# Side-chain swaps in an antibody Fv against lipoprotein DsbF

The target was the lipoprotein DsbF from Nocardiopsis, and the binder was an antibody Fv with chains VH and VL.

Target sequence: MGATMNRVTLTTAALTLALSACGSEPEDTVDTIESDAETTPEVHRALSFTATTTDGAEFEGESLAESDAVLWFWTADCEECVGQASVVSAADRAHEDIDFHGVVGRSDEEAALLFEAAHGIDDMTNLVDEFGTVWGGFEVISPPSFVFLRSDGTHTTVPGAMNVEELNAAMEDELA

Starting design: VH: QITLKESGPTLVKPTQTLTLTCTFSGFSVSDSNITMSWIRQPPGKALEWLASIFSNDHKNYNPSLKSRLTVTKDTSKNQVVLTMTNMDPVDTATYYCARLYYNYFAYWGQGTLVTVSS VL: DIQMTQSPSSLSTSVGDRVTITCRASQDIDILLAWYQQKPGKAPKLLIYDASKLHSGVASRFSGSGSGTDFTFTISSLQPEDVATYFCQQAYSMPLTFGQGTKLEIK

Computed backbone of the complex, before any changes:
């Protein structure tokens, strides 16, 4: 309302030239200290998505909010992901109390299905992130990457491949 | 086919707020996989990314302009809306909306030239 | 912010020639780079993403290569309709940034 921080009453147009011309000391840049982030609670915004799995089922991202999960981000043309597939598959089998999901990006459907079958991950759930909403929401840039998602809605993103020992250690650190 | 069309004023005075609308067909902004962006190009200069809005309503803004920008979507009208406050002659540019594929701009509207002058 | 520097700023060559344009990022961006074509008065058109992948419908004479900081865009045999300005764009981090462009003309 009225007298906010600054009144912008502008008024006299002639005054404007005094503030811009010389670049002398315009203003403060101390910007925006008052800037605000989104005001709504963002606890589940990264989980606010719907995706299709590679076998055609609908998946609601908010279903991940109830338990700890490991999300593994991959693409069908990713050479490092080939070596990662067995590591992730083994961790999935060893940790029945933790949900493992792949999130395939930047791949056409046929290539993703071929990768799954060739590398032994067709029995785990893989979400298709056709346009990058899930990748972007978790701030994942390049494959492979892992997201350790806790039941309280917080997460940690770890880029890069992991061997079995590294993945197990990261799970203990992030999901314990 | 996806088509995107920008609309809004072509002339704006300094200090005014610009509101641009991107209307698209072929897909709905309520679809869980549609992500849109705004990019501008001053005459003869490089493109500058302004803002993106993801299907889950997450928004990214160019940090240098964040205090002046708001992007929203209006699913009932199949539109994405950009608002930019405190316009200045240096903001004269062609403004585009584009469909985002990850962080790439796969489909673009034709653009609308916005001139900021007194 | 990641700066994208293109070279050359303009290029004039003949139909049928091989065209090479380079783009350098101010930091490592992996392969997260795109190339766009923009004809006068038109919106940009995505040609290549992830450094080397052709976007749907793009002619096979266009190609890209590179990783890290140095990237190359190639037209194997220039056609008259390829007269345009070409831009690179990094997709690695916000803000997303573009090169200044390379204007391609035919002699």
């Amino acid at each position: 309302m009225g007298a906010t921080m600054n009144r912008v009453t502008l008024t006299t147009a002639a005054l404007t030239l005094a503030l811009s011309a010389c670049g002398s000391e315009p203003e403060d840049t101390v910007d925006t200290i008052e800037s605000d982030a989104e005001t709504t609670p963002e606890v589940h915004r990264a989980l606010s998505f719907t995706a299709t799995t590679t076998d055609g089922a609908e998946f609601e991202g908010e279903s991940l909010a109830e338990s700890d999960a490991v999300l593994w981000f991959w693409t069908a043309d990713c050479e490092e992901c080939v070596g990662q597939a067995s590591v992730v598959s083994a961790a999935d089998r060893a940790h029945e109390d933790i949900d493992f999901h792949g999130v395939v990006g930047r791949s056409d459907e046929e290539a993703a299905l071929l990768f799954e079958a060739a590398h032994g991950i067709d029995d785990m759930t893989n979400l298709v992130d056709e346009f990058g909403t899930v990748w972007g929401g978790f701030e994942v840039i390049s494959p492979p990457s892992f997201v350790f998602l806790r039941s309280d809605g917080t997460h940690t993103t770890v880029p890069g491949a992991m061997n079995v020992e590294e993945l197990n250690a990261a799970m203990e650190d992030e999901l314990a | 086919q996806i088509t995107l069309k920008e609309s809004g004023p072509t002339l704006v005075k300094p200090t005014q707020t610009l509101t641009l609308t991107c209307t698209f067909s072929g897909f709905s902004v309520s679809d869980s996989n549609i992500t849109m962006s705004w990019i501008r190009q001053p005459p003869g200069k490089a493109l500058e990314w302004l803002a993106s809005i993801f299907s889950n309503d997450h928004k990214n803004y160019n940090p240098s302009l964040k205090s002046r920008l708001t992007v929203t979507k209006d699913t009932s009208k199949n539109q994405v809306v950009l608002t930019m406050t405190n316009m200045d002659p240096v903001d004269t540019a062609t403004y585009y909306c584009a469909r985002l594929y990850y962080n790439y701009f796969a489909y673009w509207g034709q653009g609308t030239l916005v001139t900021v002058s007194s | 912010d990641i700066q994208m520097t293109q070279s050359p700023s303009s290029l004039s060559t003949s139909v049928g020639d091989r065209v090479t344009i380079t783009c350098r990022a101010s930091q490592d961006i992996d392969i997260l780079l795109a190339w766009y074509q923009q004809k006068p008065g038109k919106a940009p058109k995505l040609l290549i993403y992830d450094a080397s992948k052709l976007h749907s419908g793009v002619a096979s004479r266009f190609s890209g290569s590179g990783s890290g900081t140095d990237f190359t865009f190639t037209i194997s045999s220039l056609q008259p309709e390829d007269v345009a300005t070409y831009f690179c764009q990094q997709a690695y981090s916000m803000p997303l940034t573009f090169g200044q462009g390379t204007k391609l003309e035919i002699k």

Residues are numbered sequentially along each chain, not by an antibody scheme. The site centred on target loop residues G105, R106 and D129 to G132, and on helical T133, W135, G136 and G137. Target R45, A46, D77, E139 and I141 also contributed. All structures and effects on binding reported here came from computational prediction, not from laboratory measurement.

## 1. VL K53G

VL K53, in CDR-L2, formed a salt bridge with target D77. The likely effect of swapping it for glycine was weaker binding than in the starting design. The candidate could not be placed reliably on the target, but losing the charge pair was a plausible cause.

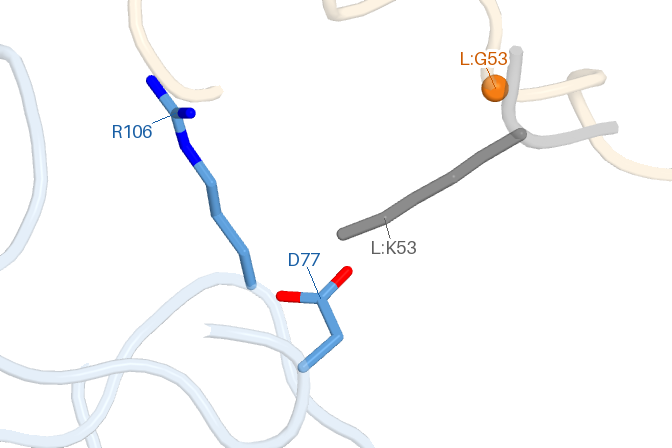
VL K53G with target D77 and R106, showing the old side chain in gray, the new in orange and target residues in blue. In every panel, a dashed line is a polar contact in that particular model; the discussion ignores those that don't recur across predictions.

## 2. VH Y101S

VH Y101, in CDR-H3, lay against target R106 and F131. Relative to the starting design, serine weakened the predicted interaction. Its binding geometry was uncertain, though serine was probably too small to replace the ring's broad contact surface.

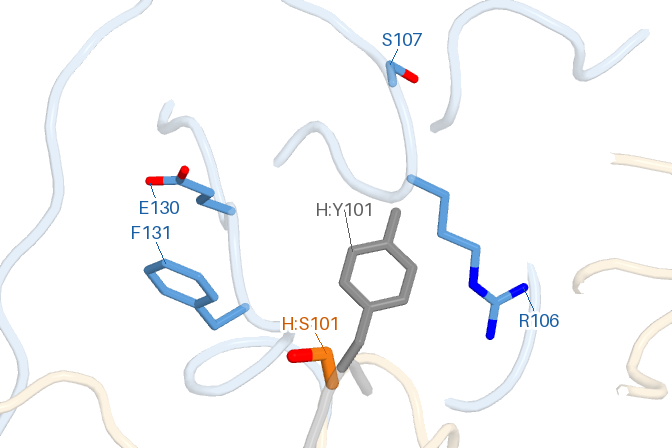
VH Y101S with target R106, S107, E130 and F131.

## 3. VL Y92R

VL Y92, in CDR-L3, only grazed target I141. The computed verdict on arginine was a loss of binding. No dependable arrangement emerged, and so marginal a contact explained little, although a charge may have been unwelcome near isoleucine.

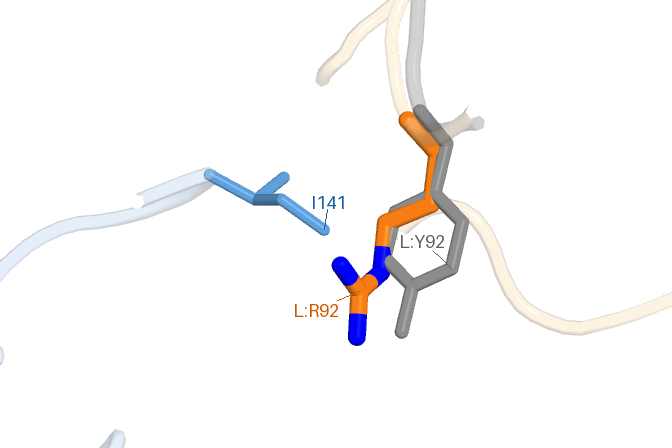
VL Y92R, laid onto the earlier design's pose, with target I141.

## 4. VH N33F

VH N33, in CDR-H1, rested against target F131. With phenylalanine there, binding was expected to weaken. The complex was not modelled with confidence; the bulky ring may have crowded a space suited to a small polar residue.

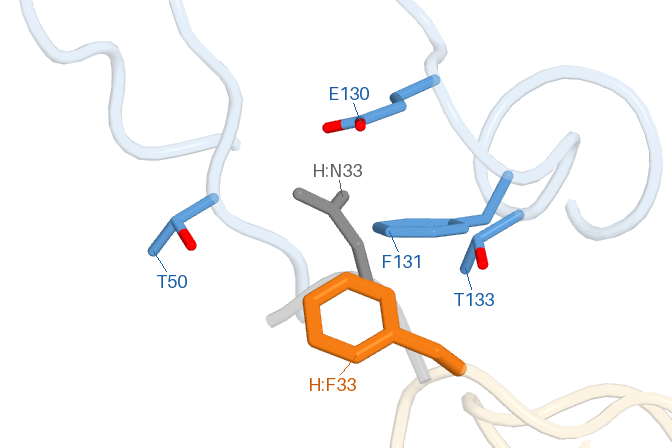
VH N33F with target T50, E130, F131 and T133.

## 5. VH N33D

The same asparagine, beside target F131, was next swapped for aspartate. Compared with the starting design, this strengthened the modelled interaction, and the swap was carried forward. VH D33 still touched target F131. Aspartate adds a negative charge at nearly the same size, but the unchanged contact did not explain the gain.

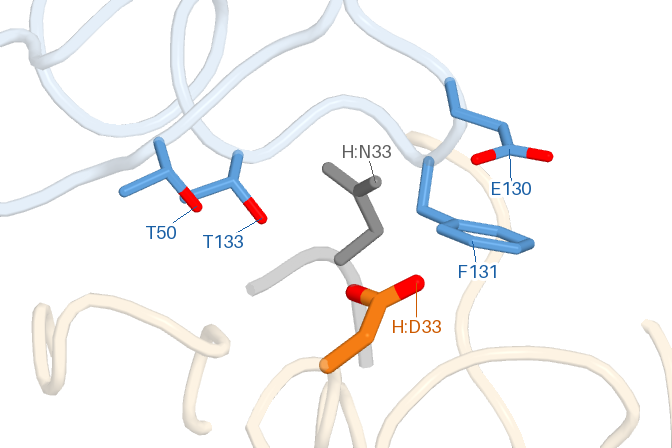
VH N33D with target T50, E130, F131 and T133.

## 6. VH Y101T

Threonine replaced VH Y101, which contacted target R106 and F131. The prediction was a loss against the best design so far. No trustworthy pose resulted, but threonine, like serine, offers a hydroxyl without a ring, suggesting that the ring mattered.

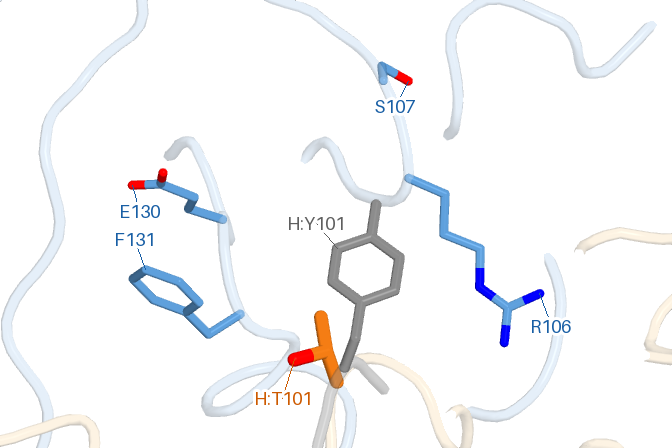
VH Y101T with target R106, S107, E130 and F131.

## 7. VH T35D

VH T35, in CDR-H1, made only glancing contact with target T133. The predicted effect of aspartate was much stronger binding, and the swap joined VH N33D in the best design so far. VH D35 sat against target T133 and hydrogen-bonded to it. A carboxylate is a good acceptor, which probably turned a loose contact into a specific one.

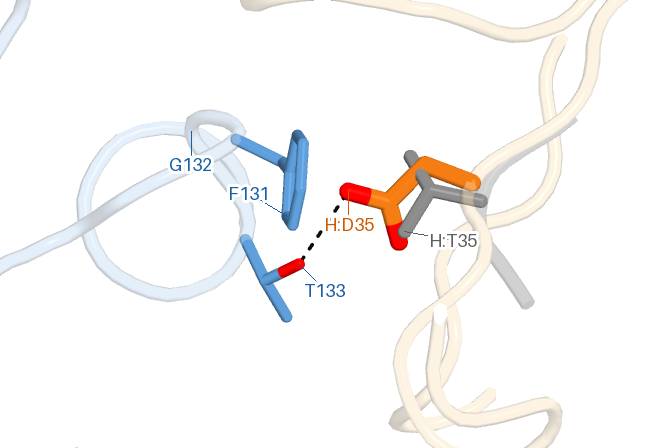
VH T35D with target F131, G132 and T133.

## 8. VH Y102L

VH Y102, in CDR-H3, nestled among target G105, R106, F131, G132 and W135. It hydrogen-bonded to the backbone of target R106 and D129, and its own backbone bonded to that of F131. Relative to the best design so far, leucine made the computed interaction far weaker. The candidate's placement was unresolved. Leucine presumably could replace neither the flat ring nor its hydroxyl.

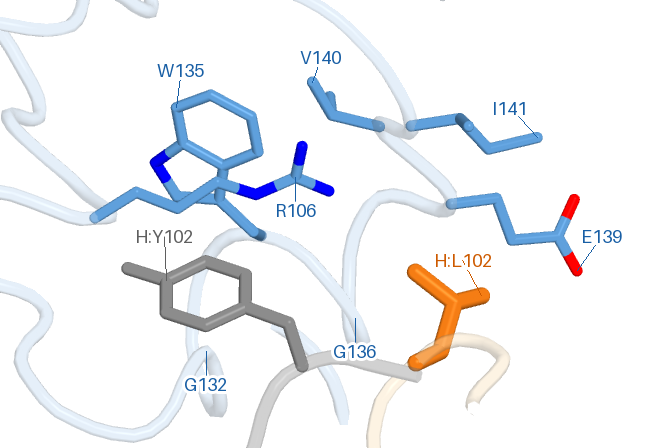
VH Y102L with target R106, G132, W135, G136 and nearby residues.

## 9. VL L32V

VL L32, in CDR-L1, lightly brushed target R106, I141 and S142. The predicted result for valine was a loss. VL V32 kept no consistent contact with the target, although VH H58 gained a hydrogen bond to target E139. The shorter side chain may have fallen out of reach.

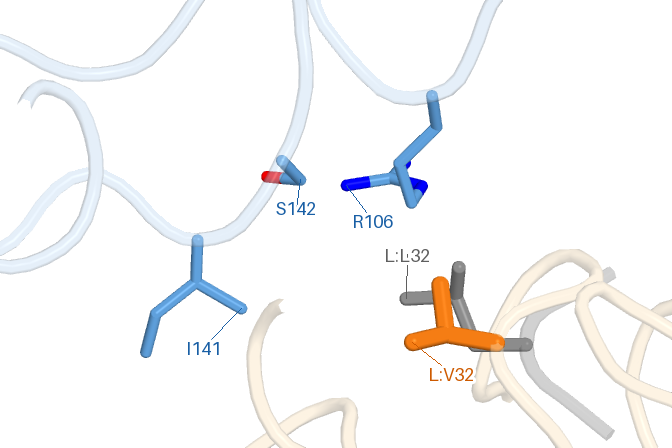
VL L32V with target R106, I141 and S142.

## 10. VH Y102R

Arginine replaced VH Y102, which lay against target G105, R106, F131, G132 and W135 and bonded to the target backbone. Binding was expected to become far weaker. No reliable pose was obtained. Arginine can donate hydrogen bonds, but its flexible, charged chain probably fitted poorly in a ring's place beside target R106, itself positive.

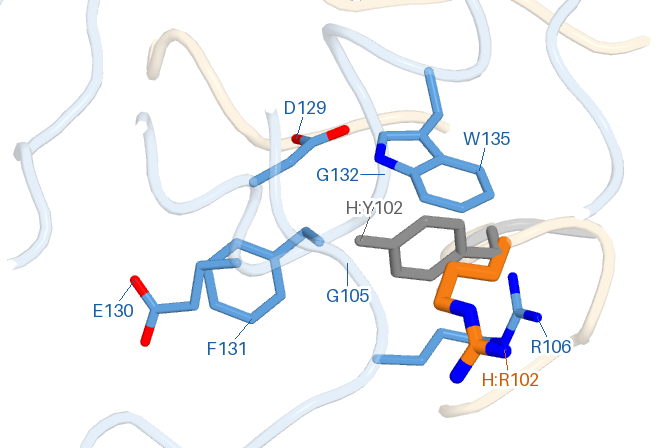
VH Y102R, laid onto the earlier design's pose, with target G105, R106, D129 to G132 and W135.

## 11. VH Y101V

Valine replaced the VH Y101 ring that met target R106 and F131. Against the best design so far, the modelled interaction weakened. VH V101 reached only F131. The hydrogen bond from VH D35 to target T133 disappeared, as did the backbone bond between VH Y102 and target F131, while VH N56 gained one to the backbone of target G137. The ring may therefore have helped to seat its neighbours.

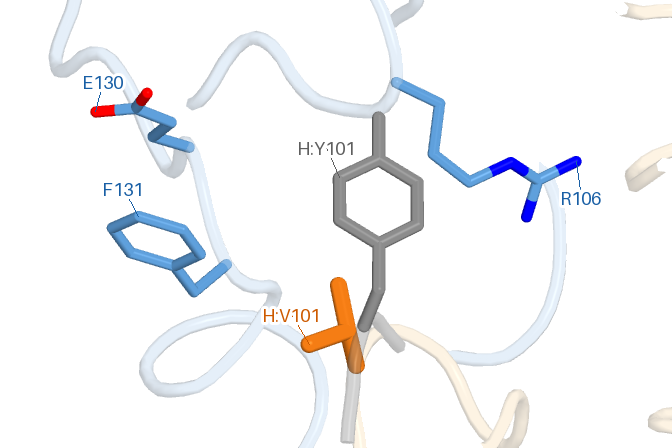
VH Y101V with target R106, E130 and F131.

## 12. VH Y101M

This candidate put methionine in place of VH Y101, next to target R106 and F131. The computed outcome was a loss. VH M101 retained only the F131 contact, and the pose shifted. A long hydrophobic chain apparently could not stand in for an aromatic ring.

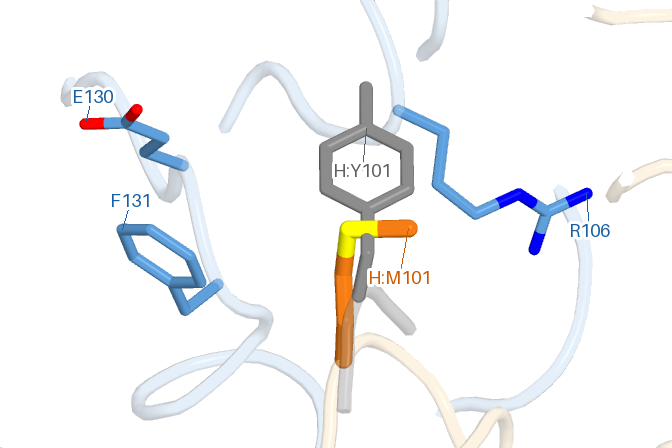
VH Y101M with target R106, E130 and F131.

## 13. VL M94Y

VL M94, in CDR-L3, had no persistent contact with the target. The expected effect of tyrosine was stronger binding, and the swap was kept. VL Y94 leaned on target I141, and the binder shifted. VH N56 gained contacts with target A46 and G137, including a hydrogen bond to the G137 backbone, while VH Y101 lost touch with target R106. Covering the hydrophobic isoleucine probably helped, though the rearrangement may also have contributed.

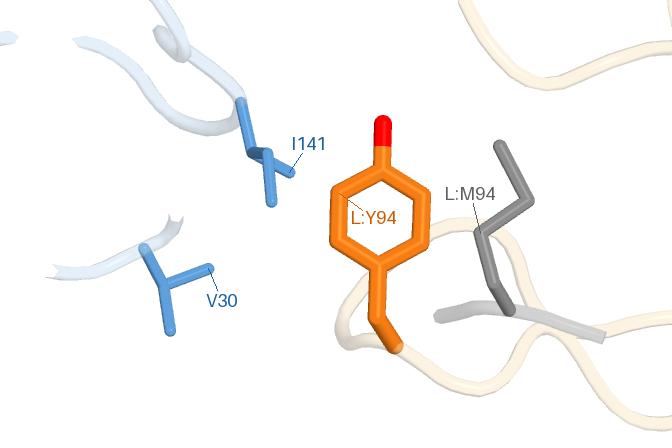
VL M94Y with target V30 and I141.

## 14. VH N56D

VH N56, in CDR-H2, touched target A46 and G137 and hydrogen-bonded to the G137 backbone. Relative to the best design so far, aspartate weakened the predicted interaction. VH D56 met target R45 instead, in an altered pose. VH Y101 and VL D50 gained packing against target R106, but VH D35 lost its bond to target T133, and VH H58 its contact with target E139. Aspartate lacks asparagine's amide donor, which may have cost the backbone bond.

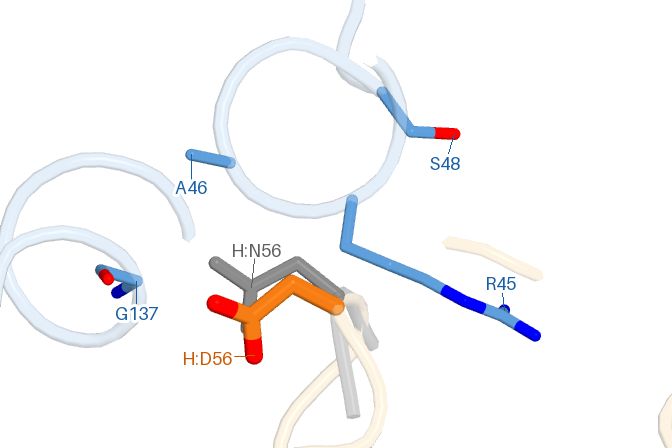
VH N56D with target R45, A46, S48 and G137.

## The best design and what the target favors

The best design carried VH N33D/T35D and VL M94Y, and was predicted to bind far better than the start.

Final sequence: VH: QITLKESGPTLVKPTQTLTLTCTFSGFSVSDSDIDMSWIRQPPGKALEWLASIFSNDHKNYNPSLKSRLTVTKDTSKNQVVLTMTNMDPVDTATYYCARLYYNYFAYWGQGTLVTVSS VL: DIQMTQSPSSLSTSVGDRVTITCRASQDIDILLAWYQQKPGKAPKLLIYDASKLHSGVASRFSGSGSGTDFTFTISSLQPEDVATYFCQQAYSYPLTFGQGTKLEIK

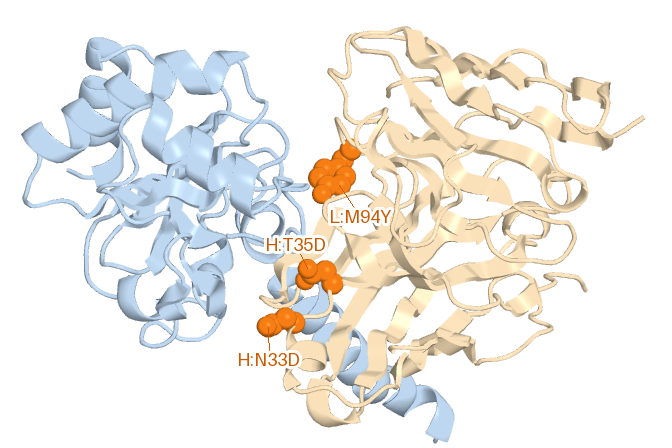
The whole final complex, with the target pale blue, the binder pale orange and side chains differing from the start as orange spheres.

The predictions favored an interface built on two tyrosines: VH Y102, lodged against target R106, F131 and W135 and bonded to the target backbone, and VH Y101 against target F131. Around them, they preferred aspartate at VH 35 to bond with target T133, aspartate at VH 33 for unclear reasons, asparagine at VH 56 for the target G137 backbone, and tyrosine at VL 94 over target I141. In the final model, VL D50 formed a salt bridge with target R106, and VL K53 bonded to that arginine's backbone.

Above all, the predictions argued against replacing VH Y102. They also disfavored non-aromatic residues at VH 101, a bulky ring at VH 33, an acid at VH 56, arginine at VL 92, and shortening VL L32 or VL K53.